Student: The target is a tail assembly chaperone from Jesfedecavirus: MKLSDIALKTKEVEFSFPLFENFKVKLTYISKPEEAKLRQEAMVVKVDEKADLPYQEFDQDKFSELLASKVVTGWSGLTYEILSNLMVIDDSGIEDMSEEVPYSPENAVTLIKYSKHFDAWVGANLIKIGGFRTKREKSPVQES

The starting nanobody, numbered sequentially along its chain, is: EVQLVESGGGLVQAGGSLRLSCVASGIDLEDNMLAWYRQPPGNERDWVATILNDVTGYADSVKGRFTVSRDNAKNTLYLQMNSLEPEDTATYYCWDVLYNIWGQGTLVTVSS

This is the structural model for those sequences.
């Protein structure tokens, strides 16, 4: 059997955010080859002032945004109340803090950029391959 | 060197209480998201409690029995565990989420 035939390029798993029991986040494991595609996409062309020649430079901010949108792939139960504990917000236009913030790739990028705690939590879970394994049924811890 | 060191574990009878401590060195715990996890023998590590500023959260299995708190002057995270049950038997770990640093764990054994 070739390992390349069974290696997953990506896998999505739902995690509970530990501070807020109803806040569920879908995180997507991305294989090293898939991550490398994002790193290549984050290369930008610049011009060497002295040599007047083009060269490529890695854009860390662009890579971080690409990665955030690919690894945070869904959520539910994120209220404005929860959001106010994860990042500084202007809530003057929000009448009901119990309303949920919809998932979007743009909102995921924003949450990663403006919440150091959410960013750190995402990073910690993406490192752990065990969180993305297919669970095998174990006798007698069941159902239950 | 950055370290989290748990202490306060031990053997206790069901219905008893323990207070766990997690002392940080090399970093300040203030304003960090801090968590307690536990790993029962032969099982995966389970979330117990989290504190961020004045907001706390607890797993359903420990609500009303466990209290997480922090003393910034001592750079220490606490877990007060009351009404202990045999199912609470585990190694307890503290986690600084921001720096992704875990302690070594402290064993709690609750006998029936």
């Amino acid at each position: 059997m070739k390992l390349s035939d069974i290696a997953l390029k990506t896998k999505e798993v739902e995690f509970s955010f530990p501070l807020f029991e109803n806040f569920k986040v879908k995180l997507t494991y991305i294989s090293k080859p898939e991550e490398a595609k994002l790193r290549q996409e984050a290369m930008v062309v610049k011009v060497d002032e002295k040599a007047d020649l083009p060269y490529q430079e890695f854009d860390q901010d662009k890579f971080s945004e690409l990665l955030a949108s690919k690894v945070v792939t869904g959520w539910s139960g994120l209220t404005y109340e929860i959001l106010s504990n994860l990042m500084v917000i202007d809530d003057s236009g929000i009448e009901d803090m119990s309303e949920e913030v919809p998932y979007s790739p743009e909102n995921a990028v924003t949450l990663i950029k403006y919440s150091k705690h959410f960013d750190a939590w995402v990073g910690a879970n993406l490192i752990k391959i065990g969180g993305f394994r297919t669970k095998r049924e174990k006798s007698p811890v069941q159902e239950s | 060197e950055v370290q989290l060191v748990e202490s306060g574990g031990g053997l206790v009878q069901a219905g008893g209480s323990l207070r766990l401590s997690c002392v940080a060195s090399g970093i300040d715990l203030e304003d960090n998201m801090l968590a307690w996890y536990r790993q029962p023998p032969g099982n995966e590590r389970d979330w117990v409690a989290t504190i961020l500023n004045d907001v706390t959260g607890y797993a359903d299995s420990v609500k009303g029995r466990f209290t997480v708190s922090r003393d910034n002057a001592k750079n220490t995270l606490y877990l007060q565990m009351n009404s202990l049950e045999p199912e609470d038997t585990a190694t307890y770990y503290c986690w600084d989420v921001l720096y992704n640093i875990w302690g070594q764990g402290t064993l709690v054994t609750v006998s029936s």

Tutor: All structures and outcomes here are model predictions, and none has been checked by experiment.

Student: The first variant pairs Asn32Thr in the binder's CDR1 with Val97Pro in CDR3. Asn32 grazes the target's His117, and Val97 rests against its Ala120 and Trp121. What happens?

Tutor: The pair is predicted to be strongly deleterious, with no reliable placement on the target. Proline may distort CDR3, but either replacement could be responsible.

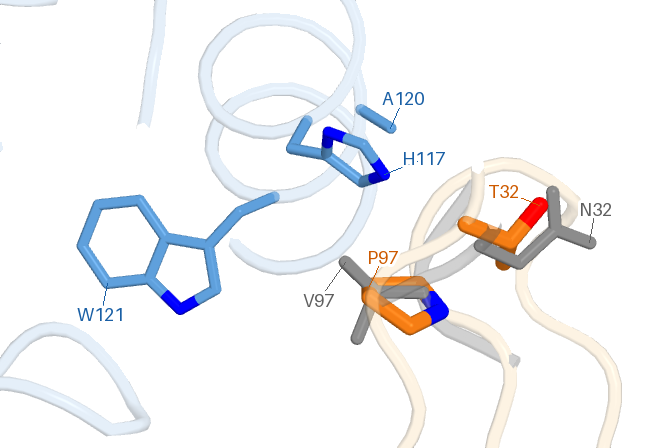
Val97Pro and Asn32Thr near target His117, Ala120 and Trp121, with old side chains gray, new ones orange and target residues blue. The close-ups each come from a single predicted structure, whose polar contacts are dashed; the description keeps to bonds found in a majority of the models.

Student: What about Asn32Ser with Leu52Asp? In CDR2, Leu52 lies against the target's Leu19 and His117.

Tutor: This is expected to hurt badly, and the pose becomes uncertain. A charge beside nonpolar Leu19 is a plausible cause, though the serine may contribute.

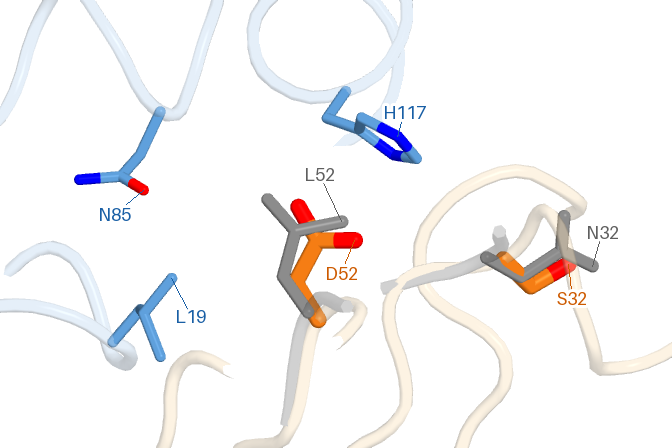
Leu52Asp and Asn32Ser, laid onto the earlier design's pose, with target Leu19, Asn85 and His117.

Student: And Thr50Trp alone? This CDR2 threonine also touches the target's Leu19.

Tutor: It underperforms by a wide margin in silico. No convincing complex emerges, perhaps because the large indole ring has too little room.

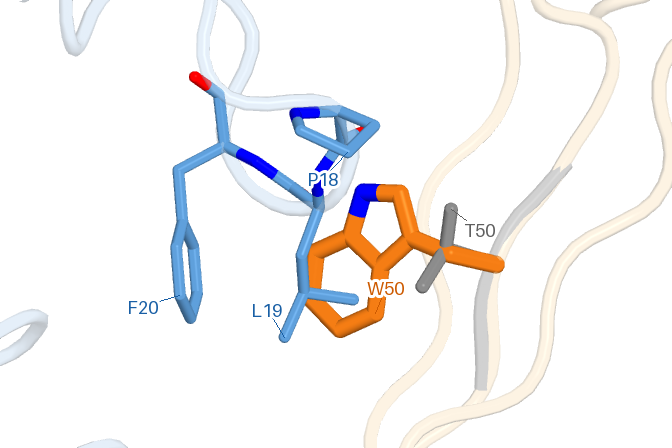
Thr50Trp, laid onto the earlier design's pose, with target Pro18, Leu19 and Phe20.

Student: How about Thr50Leu with Asn100Gln? In CDR3, Asn100 sits against the target's Ala124.

Tutor: That is predicted to be damaging, and the binding mode is unresolved. Both side chains grow, and position 50 loses its hydroxyl, but their effects cannot be separated.

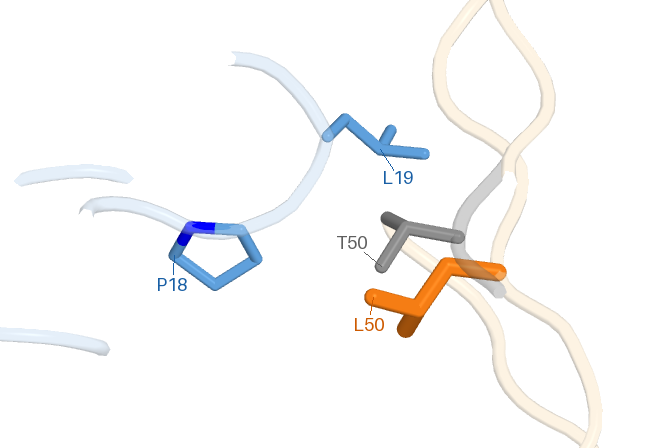
Thr50Leu beside target Pro18 and Leu19.

Student: Next come Asp28Thr and Asn32Asp, both in CDR1. Asp28 has no lasting target contact, while Asn32 skims His117.

Tutor: Together they are predicted to be beneficial, giving a new best design so far. Thr28 stays clear of the target and Asp32 still only skims His117, so their contacts don't explain the gain.

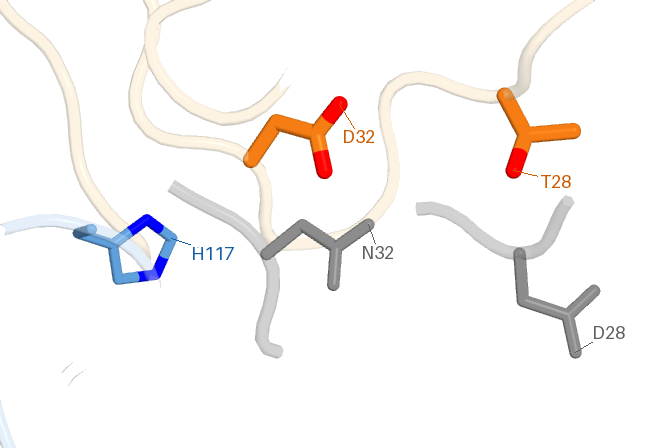
Asn32Asp and Asp28Thr with target His117.

Student: With those carried forward, what does Trp95Tyr do? This CDR3 tryptophan presses against the target's Trp121 and Ala124.

Tutor: It is predicted to be highly damaging and leaves no dependable pose. Tyrosine is aromatic too, but its smaller, more polar ring probably covers this helical surface less well.

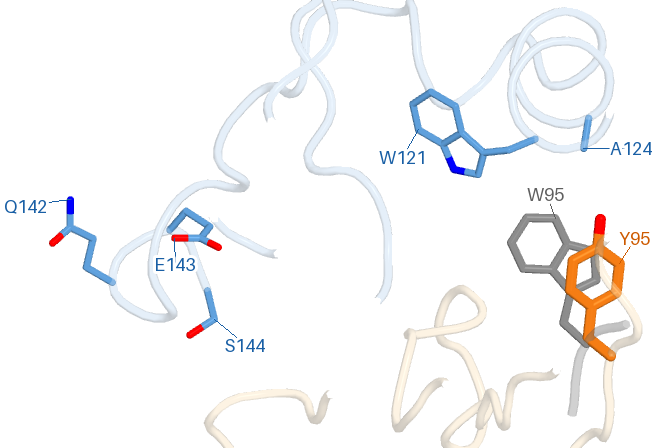
Trp95Tyr near target Trp121 and Ala124.

Student: And Asn100Arg, at the binder's other contact with Ala124?

Tutor: It is expected to hurt considerably, with the nanobody's position left in doubt. A long, charged side chain may suit a close contact with alanine poorly.

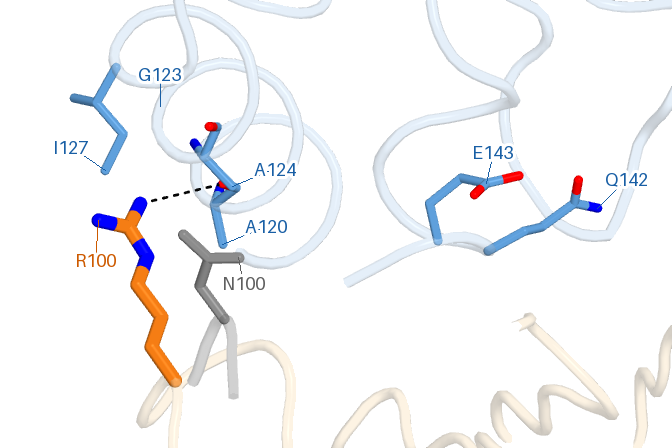
Asn100Arg near target Ala120, Gly123, Ala124 and Ile127.

Student: What of Asp31Asn with Leu98Trp? In the best design so far, CDR1's Asp31 forms a salt bridge with the target's Lys116, and CDR3's Leu98 leans on that same lysine.

Tutor: The variant underperforms severely in silico and finds no clear docking position. Asparagine cannot keep the charge pairing, and tryptophan may crowd the lysine. Either could account for it.

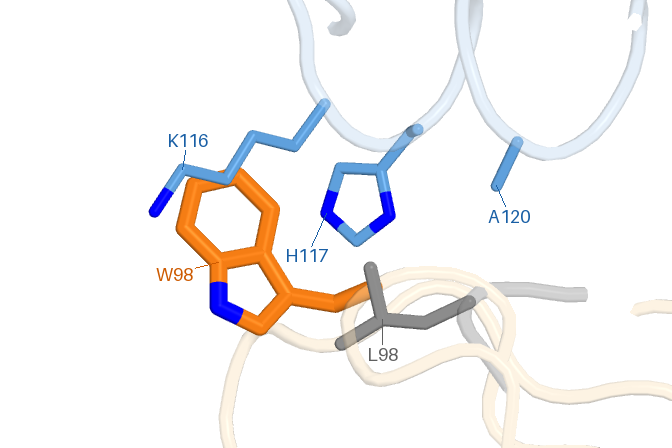
Leu98Trp near target Lys116, His117 and Ala120.

Student: Suppose Thr50Trp is combined with Val97Phe. Thr50 meets the target's Leu19, and Val97 its Trp121.

Tutor: That is predicted to be deleterious, again without a trustworthy pose. Thr50Trp already fared poorly alone, so this says little about phenylalanine itself.

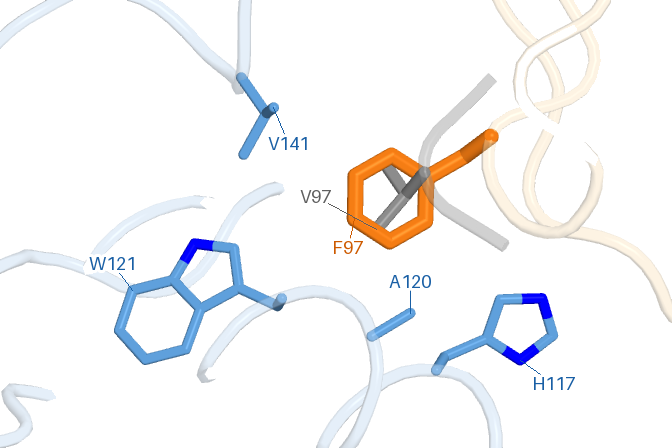
Val97Phe near target His117, Ala120 and Trp121.

Student: What about Val55Trp in CDR2? The valine nestles against the target's Leu19 and Phe20.

Tutor: It is expected to hurt greatly, and no pose stands out. Although the patch is hydrophobic, a compact side chain likely fits it better than a broad ring.

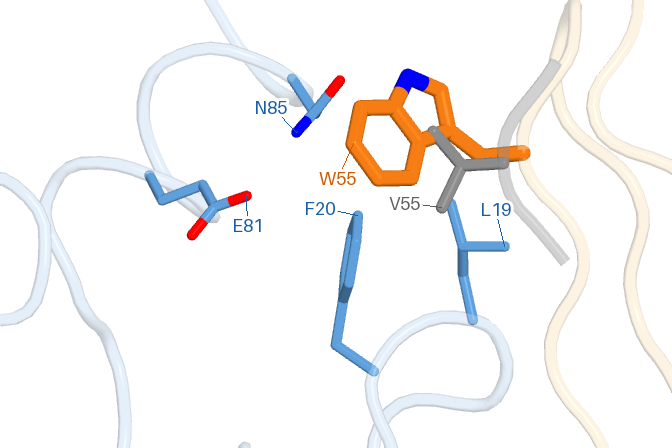
Val55Trp near target Leu19, Phe20, Glu81 and Asn85.

Student: And Leu34Thr in CDR1, where the leucine makes no consistent contact with the target?

Tutor: It is predicted to be advantageous and joins the best design so far. Thr34 makes no steady contact either, but the binder's Thr50 gains a hydrogen bond to the backbone of target Pro18. The effect may be indirect, through a shift in how the loops sit.

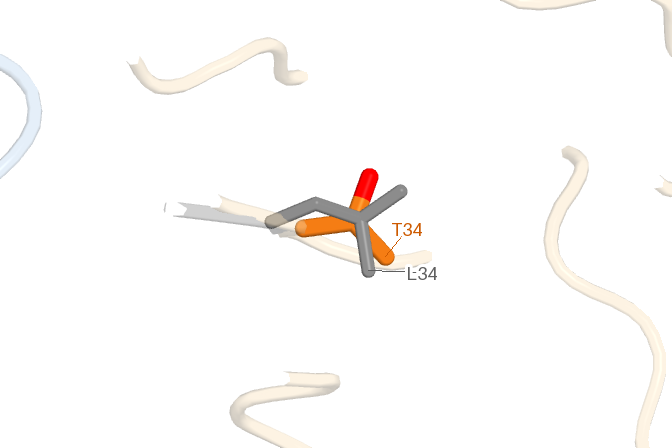
Leu34Thr, with no target residue close enough to be drawn.

Student: From there, what about Val55Tyr with Ala59Lys in CDR2? Val55 touches the target's Leu19 and Phe20, while Ala59 has no stable partner.

Tutor: The combination is predicted to be very damaging. Tyr55 keeps both contacts and reaches the target's Asn85, while Lys59 finds no partner. The binder's Met33 gains Leu19, but target His117 loses its contact with Leu52 and a backbone hydrogen bond with Asp31. Bulk at 55 may again be the trouble, though the lysine cannot be excluded.

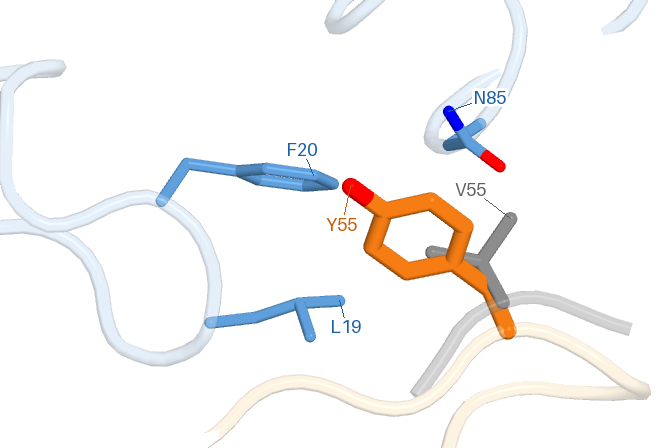
Val55Tyr with target Leu19, Phe20 and Asn85.

Student: Next are Asp32Asn, restoring the original residue, and Thr50Ser. Asp32 brushes the target's His117, and Thr50 bonds to its Pro18 backbone and touches Leu19.

Tutor: This outperforms the best design so far in silico, and both are kept. Asn32 still brushes His117, and Ser50 retains both interactions. Serine keeps the hydroxyl without the methyl group, which may ease a tight fit, though neither replacement is isolated. Met33 gains Leu19, while Asp31 and Leu52 lose their links to His117. The previous variant shows the same shifts, so they explain neither outcome by themselves.

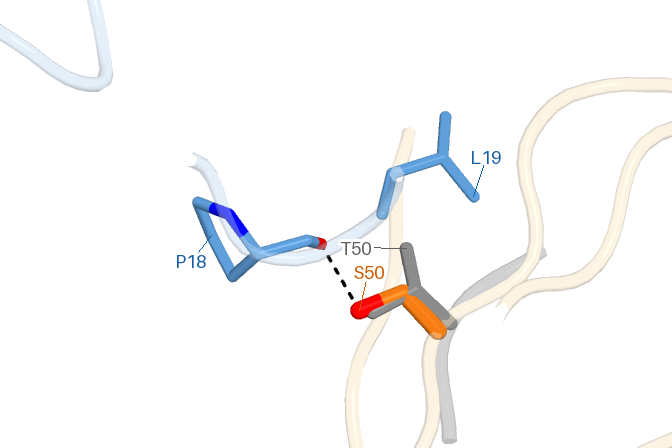
Thr50Ser beside target Pro18 and Leu19.

Student: How do Met33Leu and Val97Tyr fare? Met33, in CDR1, now touches the target's Phe17, Pro18, Leu19 and His117, with a backbone hydrogen bond to the last. Val97 still meets Trp121.

Tutor: They are predicted to be markedly deleterious, and the complex is poorly defined. Branched leucine may lack methionine's flexible reach, or tyrosine may be too large beside Trp121.

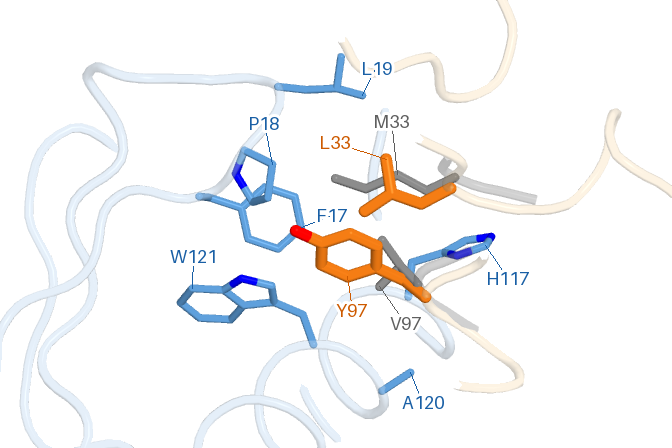
Met33Leu and Val97Tyr with target Phe17, Pro18, Leu19, His117, Ala120 and Trp121.

Student: And Tyr58Arg in CDR2? The tyrosine only just reaches the target's Glu21.

Tutor: It is predicted to be neutral and is not adopted. Arginine is equally peripheral, and no salt bridge to Glu21 appears, which probably explains the lack of change.

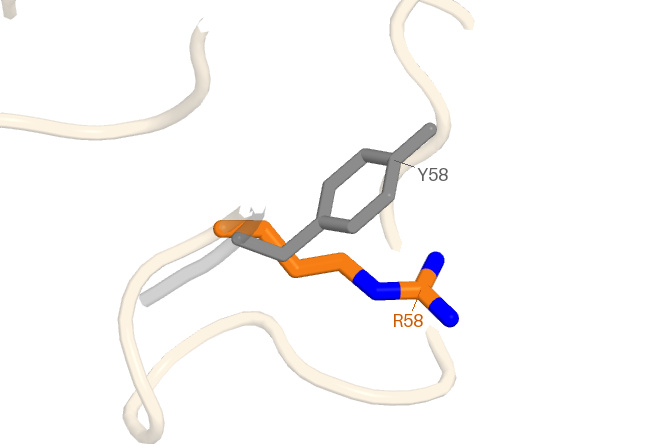
Tyr58Arg, with no target residue near enough to be drawn.

Student: What about Asn32Asp with Tyr99Ser? Asn32 grazes the target's His117, and Tyr99 in CDR3 has no persistent contact.

Tutor: The pair is predicted to be tolerated, with no real gain, so the best design so far stands. Asp32 still grazes His117, and Ser99 stays out of the interface. The binder's Leu52 and Leu98 pick up His117 while Asn100 loses Ala124, changes that may cancel out.

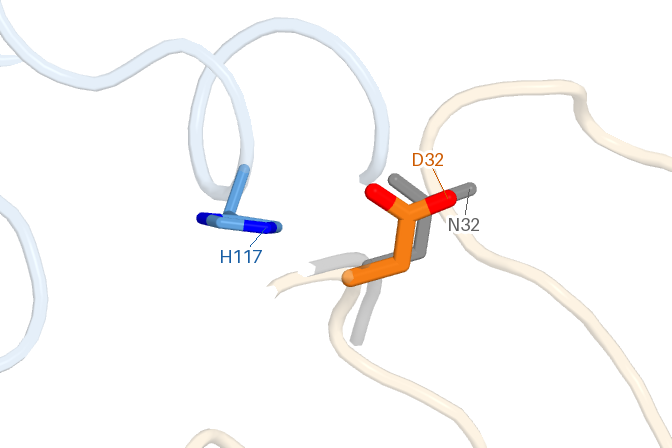
Asn32Asp beside target His117.

Student: Which design is best overall?

Tutor: The one carrying Asp28Thr, Leu34Thr and Thr50Ser, with Asn32 restored. It far outperforms the start in silico, although its predicted interface is only moderately certain. Its sequence is: EVQLVESGGGLVQAGGSLRLSCVASGITLEDNMTAWYRQPPGNERDWVASILNDVTGYADSVKGRFTVSRDNAKNTLYLQMNSLEPEDTATYYCWDVLYNIWGQGTLVTVSS

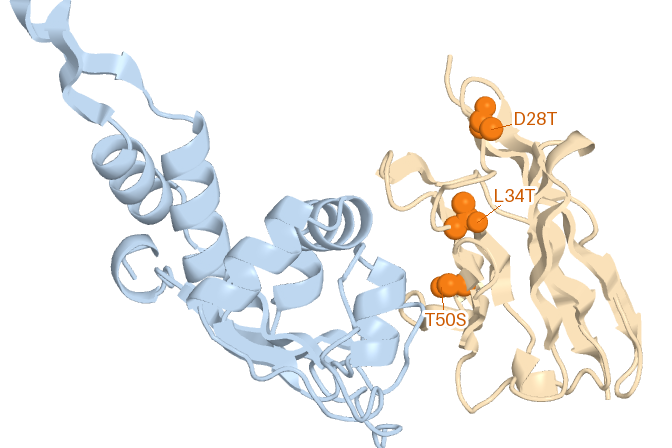
The final complex, with the target pale blue, the binder pale orange and side chains that differ from the start as orange spheres.

Student: So what does this target want from a binder?

Tutor: The predictions favor close, mostly nonpolar coverage of two patches. The target's loop from Phe17 to Phe20 is met by the binder's Met33, Trp47, Ser50, Leu52 and Val55, with Met33 also reaching His117. There they favor a small hydroxyl side chain at 50 to bond with the Pro18 backbone, a compact hydrophobic one at 55, and, more tentatively, methionine at 33 and leucine at 52.

On the target's helical patch, they favor the binder's large Trp95 against Trp121 and Ala124, with modestly sized neighbors: Val97 on Trp121, Leu98 on Lys116 and Asn100 on Ala124. Threonines at 28 and 34 accompany predicted gains without steady target contacts, and positions 58 and 99 appear permissive.

The predictions argue against tryptophan at 50 or 55, tyrosine at 95 and arginine at 100. Aspartate at 52, proline at 97 and aromatic rings at 97 or 98 are also suspect, though each appears only alongside another replacement.